Interviewer: The target is a bacterial pyridoxamine 5'-phosphate oxidase, with this sequence: MGMMETLEERWNRHEGPAVFSTVDPDGTPNAIYVGELRLDAGRGFVIADHYFDKTRRNIDGGSRGSLLFIDGDGKAFQAKGSLSYHTEGPVFHEMKGWQNPKHPGNAAVVLEVEELYSGAEKLAGVS

The starting minibinder is: GIRDMVRVLIEIAEEAGLTDLVATLEEILEEAKTTPPSDIIQSVLEAIEDVVDSAEPETIFDLLDTVVNLGGEDMTPEHGALLAKIRARAR

Computed backbone of the complex, before any changes:
């Protein structure tokens, strides 16, 4: 079973908000709650940027990302990978279509998932 | 930012006919001018908690989703715990 199939199975059972983490150039992490995001099997996570601040600056600085989510059994998973920031183009327009229209939707952040973890165990990813 | 989050919460509360919540959120919106965003999130969650047993669950879910979606960068772990408690009570 491939990484994206495993990720999809775990993500489909997630409950509550996820935690999205980035780092600045000095290595200082920033972690925020996110709730408006979708898993796209061809891209990874697409996360709506409504009012990112430090997180936006970290992405501009070249940060990689981590998304921590919890399933209905209380088990935590982390999807880690590279980030890209989109204010136009297909992924942005798709995000505008599924986001809550009362929210700004200033950008779509794509987390291209390269590794998947459960606790200390790497479930999938490039080695 | 945080003030826009509160304005959206007011819209949801108005549409749901939650007049006491609207009044509380309008006070919180004014306080947001001089109060740190994380304290505003606490006040908002407490206001939502006050109506959780009398409002429709889907209205509560919309309010809580708005807090996460628009205020997530200012939420603390304690806010996350309170939000989960409110969500569980709404079911």
């Amino acid at each position: 079973m491939g990484m994206m199939e495993t990720l999809e199975e775990r993500w489909n059972r997630h409950e509550g908000p996820a935690v999205f983490s980035t780092v600045d150039p000095d290595g200082t992490p920033n972690a925020i709650y996110v709730g408006e995001l979708r898993l796209d099997a061809g891209r990874g996570f697409v996360i709506a940027d409504h009012y990112f601040d430090k997180t936006r600056r970290n992405i501009d600085g070249g940060s990689r990302g981590s998304l921590l989510f919890i399933d209905g059994d209380g088990k935590a998973f982390q999807a880690k990978g590279s980030l890209s920031y989109h204010t136009e183009g297909p992924v942005f327009h798709e995000m505008k279509g599924w986001q809550n229209p009362k929210h700004p939707g200033n950008a779509a952040v794509v987390l291209e998932v390269e590794e998947l973890y459960s606790g200390a165990e790497k479930l999938a990813g490039v080695s | 930012g945080i003030r826009d989050m509160v304005r959206v919460l007011i819209e949801i509360a108005e549409e749901a006919g939650l007049t006491d919540l609207v009044a509380t959120l309008e006070e919180i919106l004014e306080e947001a001018k001089t109060t740190p965003p994380s304290d505003i999130i606490q006040s908002v969650l407490e206001a939502i908690e006050d109506v959780v047993d009398s409002a429709e669950p889907e209205t509560i879910f919309d309010l809580l989703d708005t807090v996460v979606n628009l205020g997530g960068e200012d939420m603390t772990p304690e806010h996350g715990a309170l939000l989960a408690k409110i969500r569980a009570r709404a079911r």

Designer: All the structures and binding effects here come from computation rather than measurement.

Interviewer: The first step mutates the binder with Glu15Trp in helix 1 and Val68Trp, Leu70Ser and Glu73Tyr in helix 4. What happens?

Designer: The variant is a far poorer predicted binder, with no reliable placement. It gives up Glu15's salt bridge to target Lys102 and Glu73's hydrogen bonds to the target backbone, but no single mutation can be blamed. The start remains the working design.

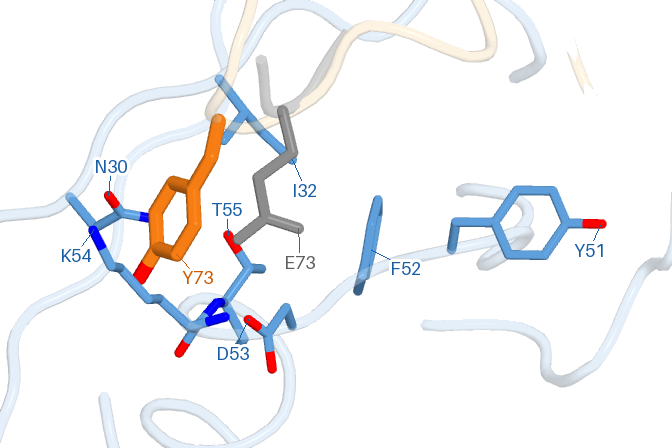
Glu73Tyr overlaid on the earlier pose near Ile32, Phe52 and Asp53, with the old side chain gray, the new one orange and target residues blue. Dashes in these pictures mark polar contacts in a single prediction; the discussion ignores those that don't recur across predictions.

Interviewer: What about Leu70Lys and Glu73Arg, with Gly80Ala and Leu83Phe in helix 5?

Designer: Together they are predicted to stabilize the complex, and all are kept. The binder shifts, and positions 70 and 73 make less contact. Ala80 now rests against target Pro17 and Tyr33, while Phe83 reaches Pro17. This nonpolar packing may help, though the credit is shared.

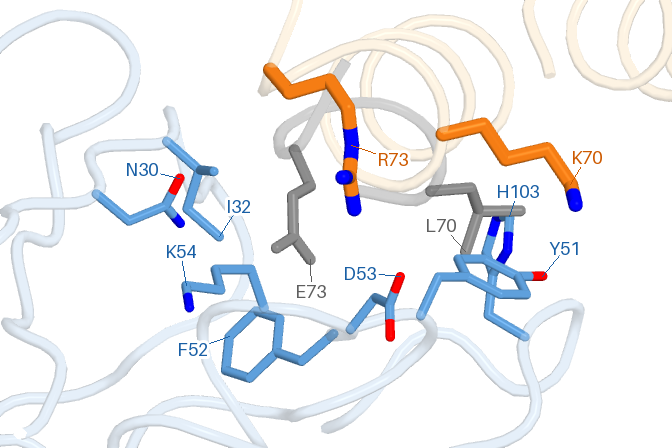
Glu73Arg and Leu70Lys near target Ile32, Tyr51, Asp53 and His103.

Interviewer: And Arg73Leu alone?

Designer: That gives a much poorer predicted binder. Arginine only grazes target Ile32, Tyr51 and Asp53. Leucine settles against Ile32, but binder Gly72 loses its backbone hydrogen bond to target Tyr33. Removing a positive charge near Asp53 may also hurt.

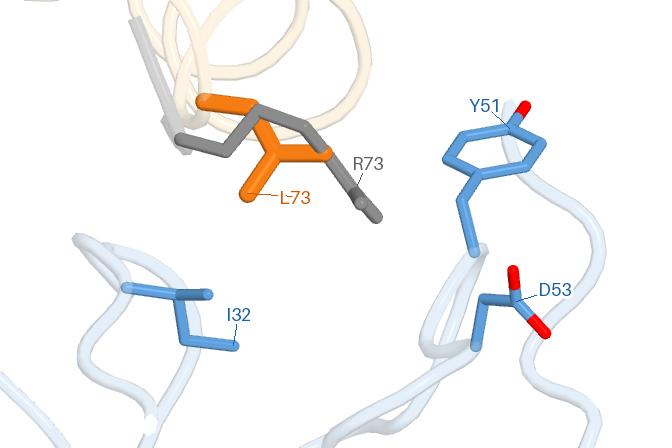
Arg73Leu beside target Ile32, Tyr51 and Asp53.

Interviewer: How does Pro77Glu, in helix 5, fare?

Designer: It is predicted to destabilize the complex, so proline stays. Both residues just brush target Tyr33, and the contacts don't explain the difference.

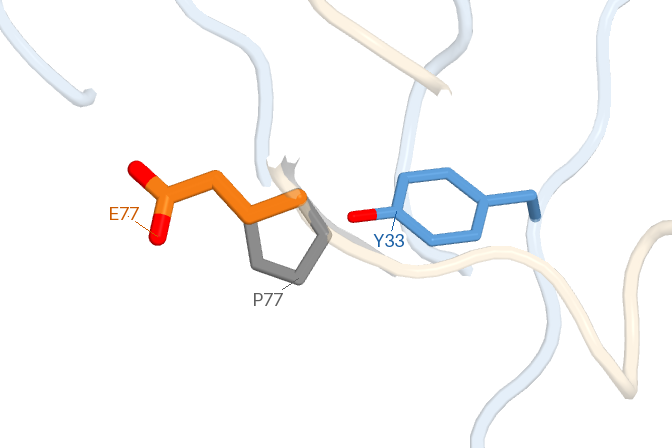
Pro77Glu beside target Tyr33.

Interviewer: Next come Ile12Glu in helix 1, and Asp62Asn and Lys70Met in helix 4.

Designer: This is a better predicted binder and becomes the working design. Glu12 keeps isoleucine's contact with target Lys102 and adds a hydrogen bond to Asn100, which Asn62 engages through a backbone hydrogen bond. Met70 extends lysine's packing from target Tyr51 to His103, and binder Glu11 gains a salt bridge to Lys102. Their separate contributions are unknown.

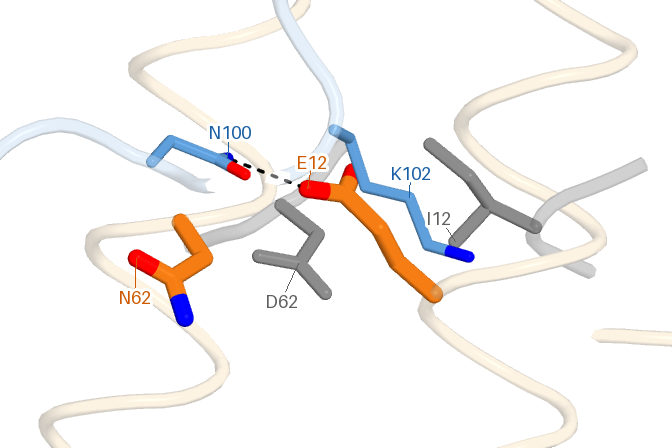
Asp62Asn and Ile12Glu near target Asn100 and Lys102.

Interviewer: What if Met70Leu restores the original residue?

Designer: The result is a poorer predicted binder, and methionine stays. Leucine adds contact with target His50, but binder Glu11, Glu12 and Asn62 lose polar links to target Lys102 and Asn100. Its branched shape may seat the binder differently.

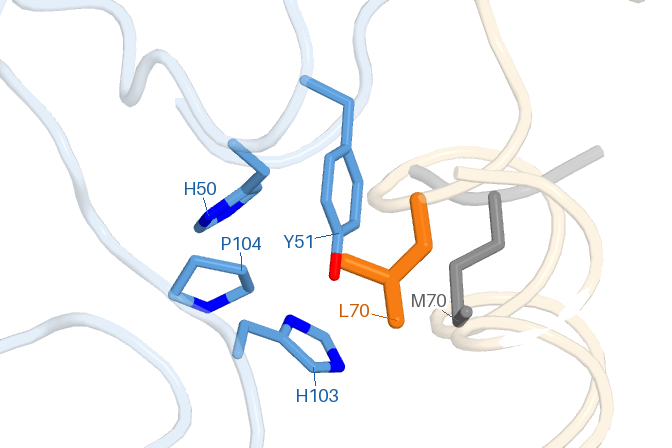
Met70Leu among target His50, Tyr51 and His103.

Interviewer: What does Val8Gln do in helix 1?

Designer: It is predicted to stabilize the complex and joins the working design. Glutamine has only a glancing contact with target Lys102, where valine packed against it. Binder Asn62 and Asp65 gain hydrogen bonds to target Asn100 as other polar links disappear, so the benefit may be indirect.

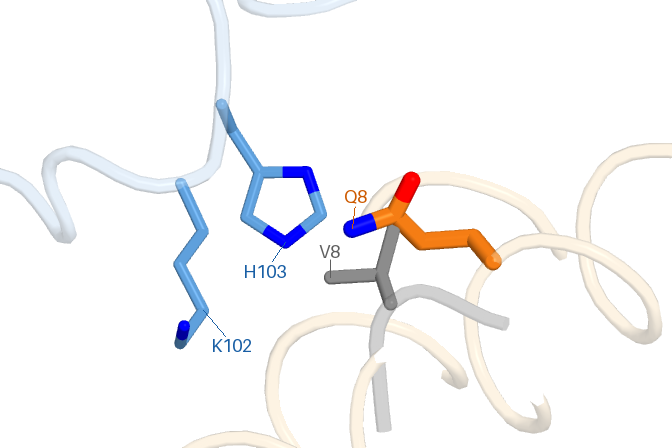
Val8Gln near target Lys102 and His103.

Interviewer: Suppose Val68Ala, Arg73Leu and Ala80Ser come together.

Designer: They make a far poorer predicted binder whose position is uncertain. In the working design, Val68 lies along the target's Tyr33, Val34 and Gly35, and Arg73 now hydrogen-bonds to its Tyr51 backbone. Alanine would cover less surface, leucine cannot make that side-chain bond, and serine adds polarity beside target Pro17.

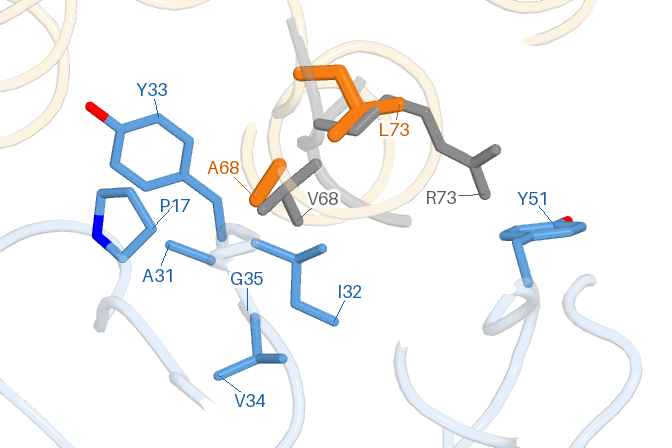
Val68Ala and Arg73Leu near target Tyr33, Val34, Gly35 and Tyr51.

Interviewer: And Ala84Gln, in helix 5?

Designer: It is predicted to destabilize the complex severely. Alanine sits against the target's Glu15, and glutamine reaches Gly16 as well. The extra contact doesn't explain the loss, though space beside that loop may be tight.

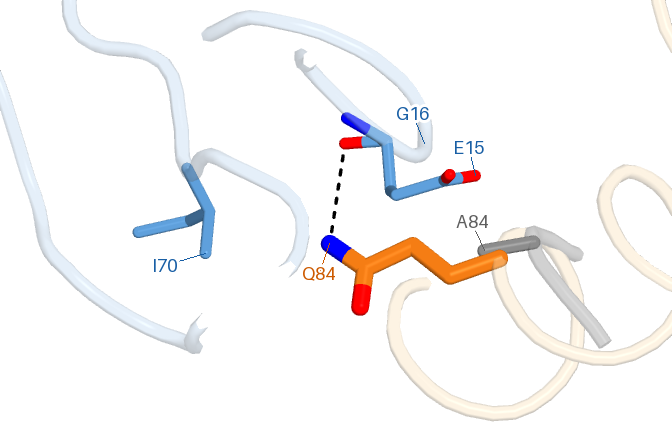
Ala84Gln beside target Glu15 and Gly16.

Interviewer: What about its neighbor, with Phe83Arg?

Designer: That is a much poorer predicted binder, with no dependable binding arrangement. Phenylalanine lies against target Pro17. Aromatic rings pack well on proline, and a flexible, charged arginine is probably a weak substitute.

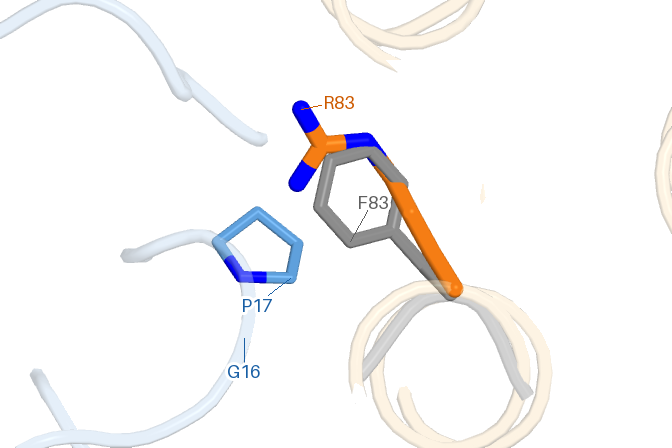
Phe83Arg overlaid on the earlier pose near target Gly16 and Pro17.

Interviewer: How do Gly72Asp, Arg73Asn and Ala80Pro fare together?

Designer: They are predicted to destabilize the complex greatly, leaving the pose unresolved. Gly72 comes close enough to target Tyr33 for their backbones to hydrogen-bond, so a side chain might crowd it. Asparagine lacks arginine's reach, and proline could distort helix 5. Any of these might matter.

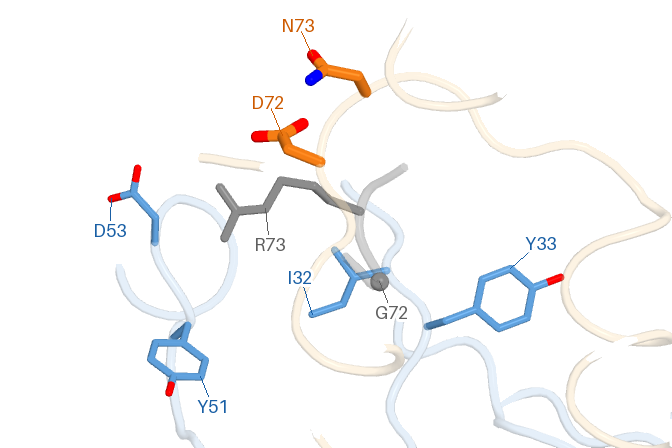
Gly72Asp and Arg73Asn overlaid on the earlier pose near target Ile32, Tyr33, Tyr51 and Asp53.

Interviewer: Then Glu12Lys, Pro77Trp and Ala84Tyr?

Designer: This variant is a far poorer predicted binder and cannot be placed with confidence. Lysine replaces an opposite charge beside target Lys102 with a like one, while large rings replace compact residues near target Tyr33 and Glu15. Repulsion and crowding are both plausible.

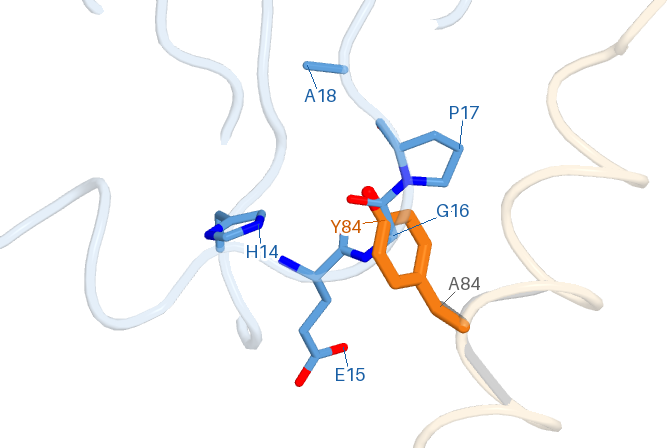
Ala84Tyr overlaid on the earlier pose near target Glu15, Gly16 and Pro17.

Interviewer: What happens when Ala80Gly reverses an earlier mutation?

Designer: It is predicted to destabilize the complex sharply, and no trustworthy pose emerges. Alanine's methyl group touches target Pro17 and Tyr33. Glycine removes it and favors helices less, so both packing and helix stability may suffer.

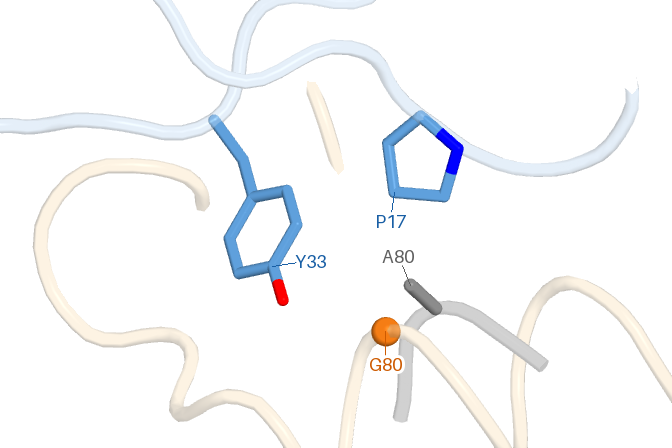
Ala80Gly beside target Pro17 and Tyr33.

Interviewer: And Met70Phe?

Designer: Phenylalanine gives a better predicted binder and enters the working design. It contacts target Tyr51 and His103 as methionine does, but a flat ring may fit those aromatic neighbors better. Binder Gln8 also gains a hydrogen bond to the target's Lys102 backbone, and binder Asn69 gains one to His103.

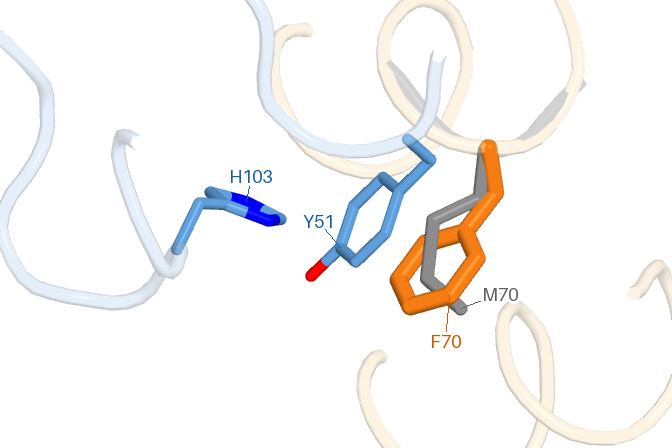
Met70Phe beside target Tyr51 and His103.

Interviewer: The next step combines Glu12Arg, Phe70Ile, Pro77Tyr and Ala80Asn.

Designer: That set is predicted to destabilize the complex heavily, and the binder's placement becomes unreliable. It puts a positive charge by target Lys102, removes the ring against Tyr51, and enlarges the residues near Tyr33 and Pro17. These effects cannot be separated.

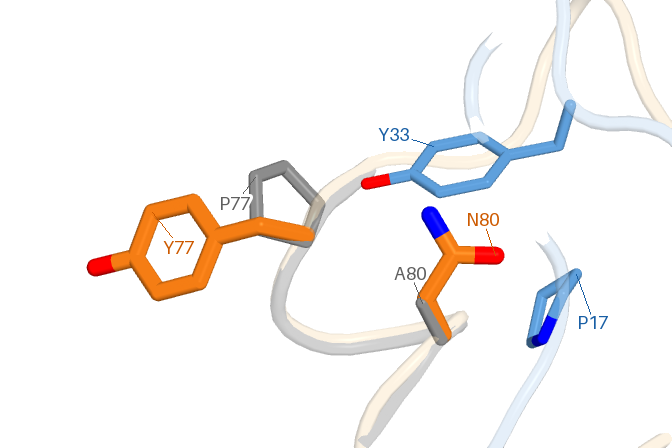
Ala80Asn and Pro77Tyr overlaid on the earlier pose near target Pro17 and Tyr33.

Interviewer: What about Gln8Ile, Phe70Leu and Arg73Glu?

Designer: They yield a far poorer predicted binder. Glu73 hydrogen-bonds to the backbone of target Asp53, Lys54 and Thr55, and Leu70 adds contact with His50. But Ile8 trades glutamine's hydrogen bond for packing, and binder Asn62 loses its hold on target Asn100 and Lys102. New contacts need not repay those they displace.

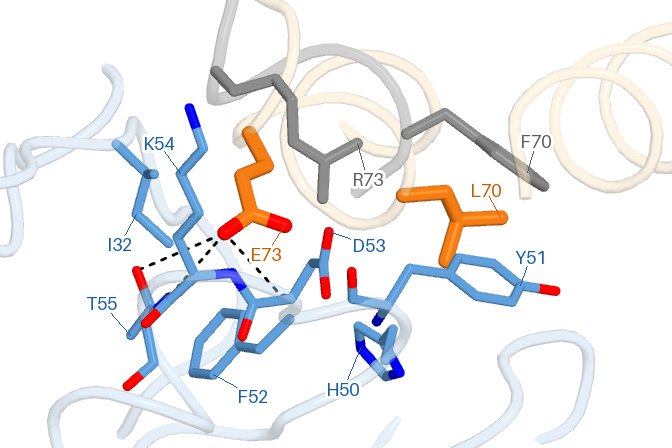
Arg73Glu and Phe70Leu near target His50, Tyr51, Asp53 and Thr55.

Interviewer: And Arg73Glu by itself?

Designer: It is predicted to destabilize the complex strongly. Glutamate swaps arginine's hydrogen bond to the target's Tyr51 backbone for one to the Asp53 backbone, bringing negative charges together. Binder Gln8, Glu12 and Asn62 also lose contact with target Lys102. Since leucine fares badly too, arginine probably contributes something beyond avoiding repulsion.

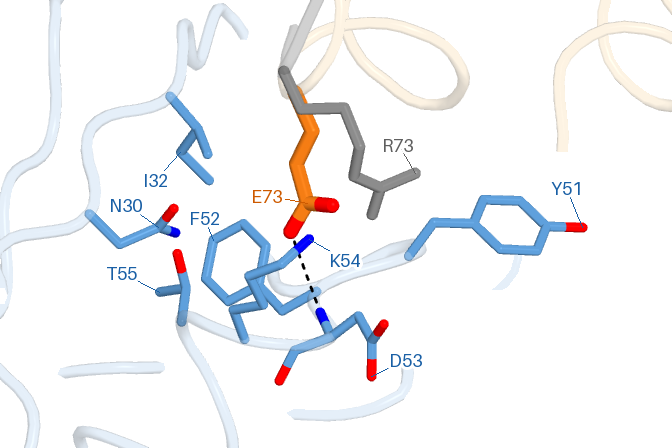
Arg73Glu near target Ile32, Tyr51 and Asp53.

Interviewer: How about Gln8Trp, Gly72Ile, Ala84Thr and, in the loop after helix 4, Thr76Tyr?

Designer: This is a much poorer predicted binder, without a credible pose. Every side chain grows: Gln8 by target Lys102, Gly72 and Thr76 by target Tyr33, and Ala84 by target Glu15. Crowding is plausible, but its source is unclear.

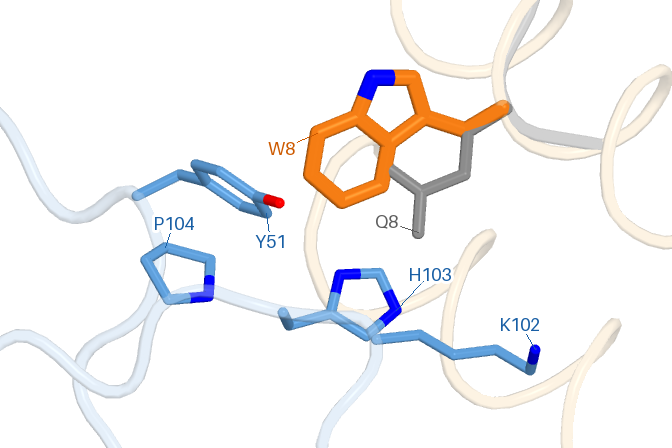
Gln8Trp overlaid on the earlier pose near target Tyr51, Lys102 and His103.

Interviewer: What does Phe70Leu do alone?

Designer: A far poorer predicted binder results, so phenylalanine stays. Leucine still touches target Tyr51 and His103, but binder Gln8 and Asn62 lose contacts with target Lys102, and binder Asp65 loses its hydrogen bond to Asn100. The ring may help hold that neighboring network in place.

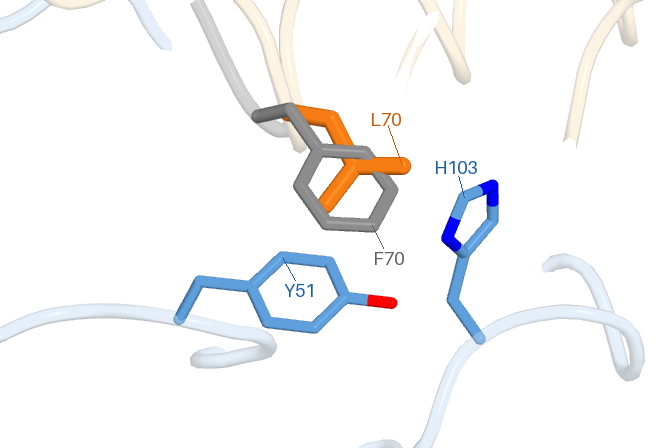
Phe70Leu beside target Tyr51 and His103.

Interviewer: Which design comes out best overall?

Designer: The one carrying Val8Gln, Ile12Glu, Asp62Asn, Leu70Phe, Glu73Arg, Gly80Ala and Leu83Phe. It is a far better predicted binder than the start, with a confidently modelled interface.

Its sequence is: GIRDMVRQLIEEAEEAGLTDLVATLEEILEEAKTTPPSDIIQSVLEAIEDVVDSAEPETIFNLLDTVVNFGGRDMTPEHAALFAKIRARAR

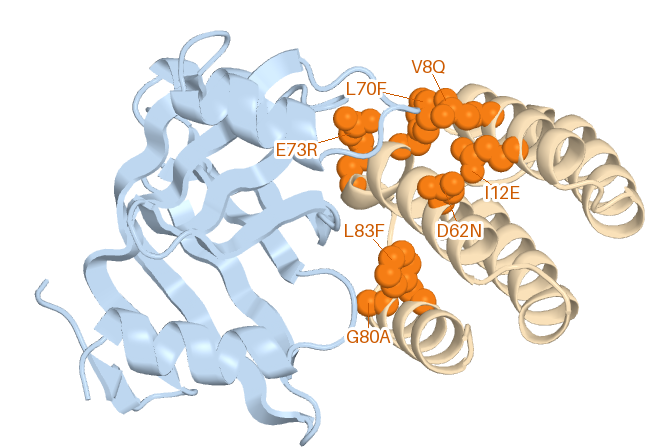
The final complex, with the target pale blue, the binder pale orange and side chains that differ from the start as orange spheres.

Interviewer: So what does this target want from a binder?

Designer: On helix 4, the predictions favor phenylalanine at 70, against target Tyr51 and His103, over methionine and especially leucine. At 73 they favor arginine, which reaches the Tyr51 backbone, over leucine or glutamate. Binder Val68, Gly72 and Met75 lie along target Tyr33, and Asn69 hydrogen-bonds to target Glu36 and His103, though none of these is tested alone.

On helix 5, they favor small, nonpolar alanine at 80 and an aromatic ring at 83, both against target Pro17, with proline at 77 and alanine at 84. Around target Asn100 and Lys102, the best design uses polar and acidic partners: Gln8, Glu12, Glu15, Asn62 and Asp65, with only Gln8 supported by a single mutation.

The predictions argue against glycine at 80, arginine at 83, glutamate at 77 and a larger residue such as glutamine at 84. Positive charge at 12 and side chains at 72 also look risky, although they appear only in combinations.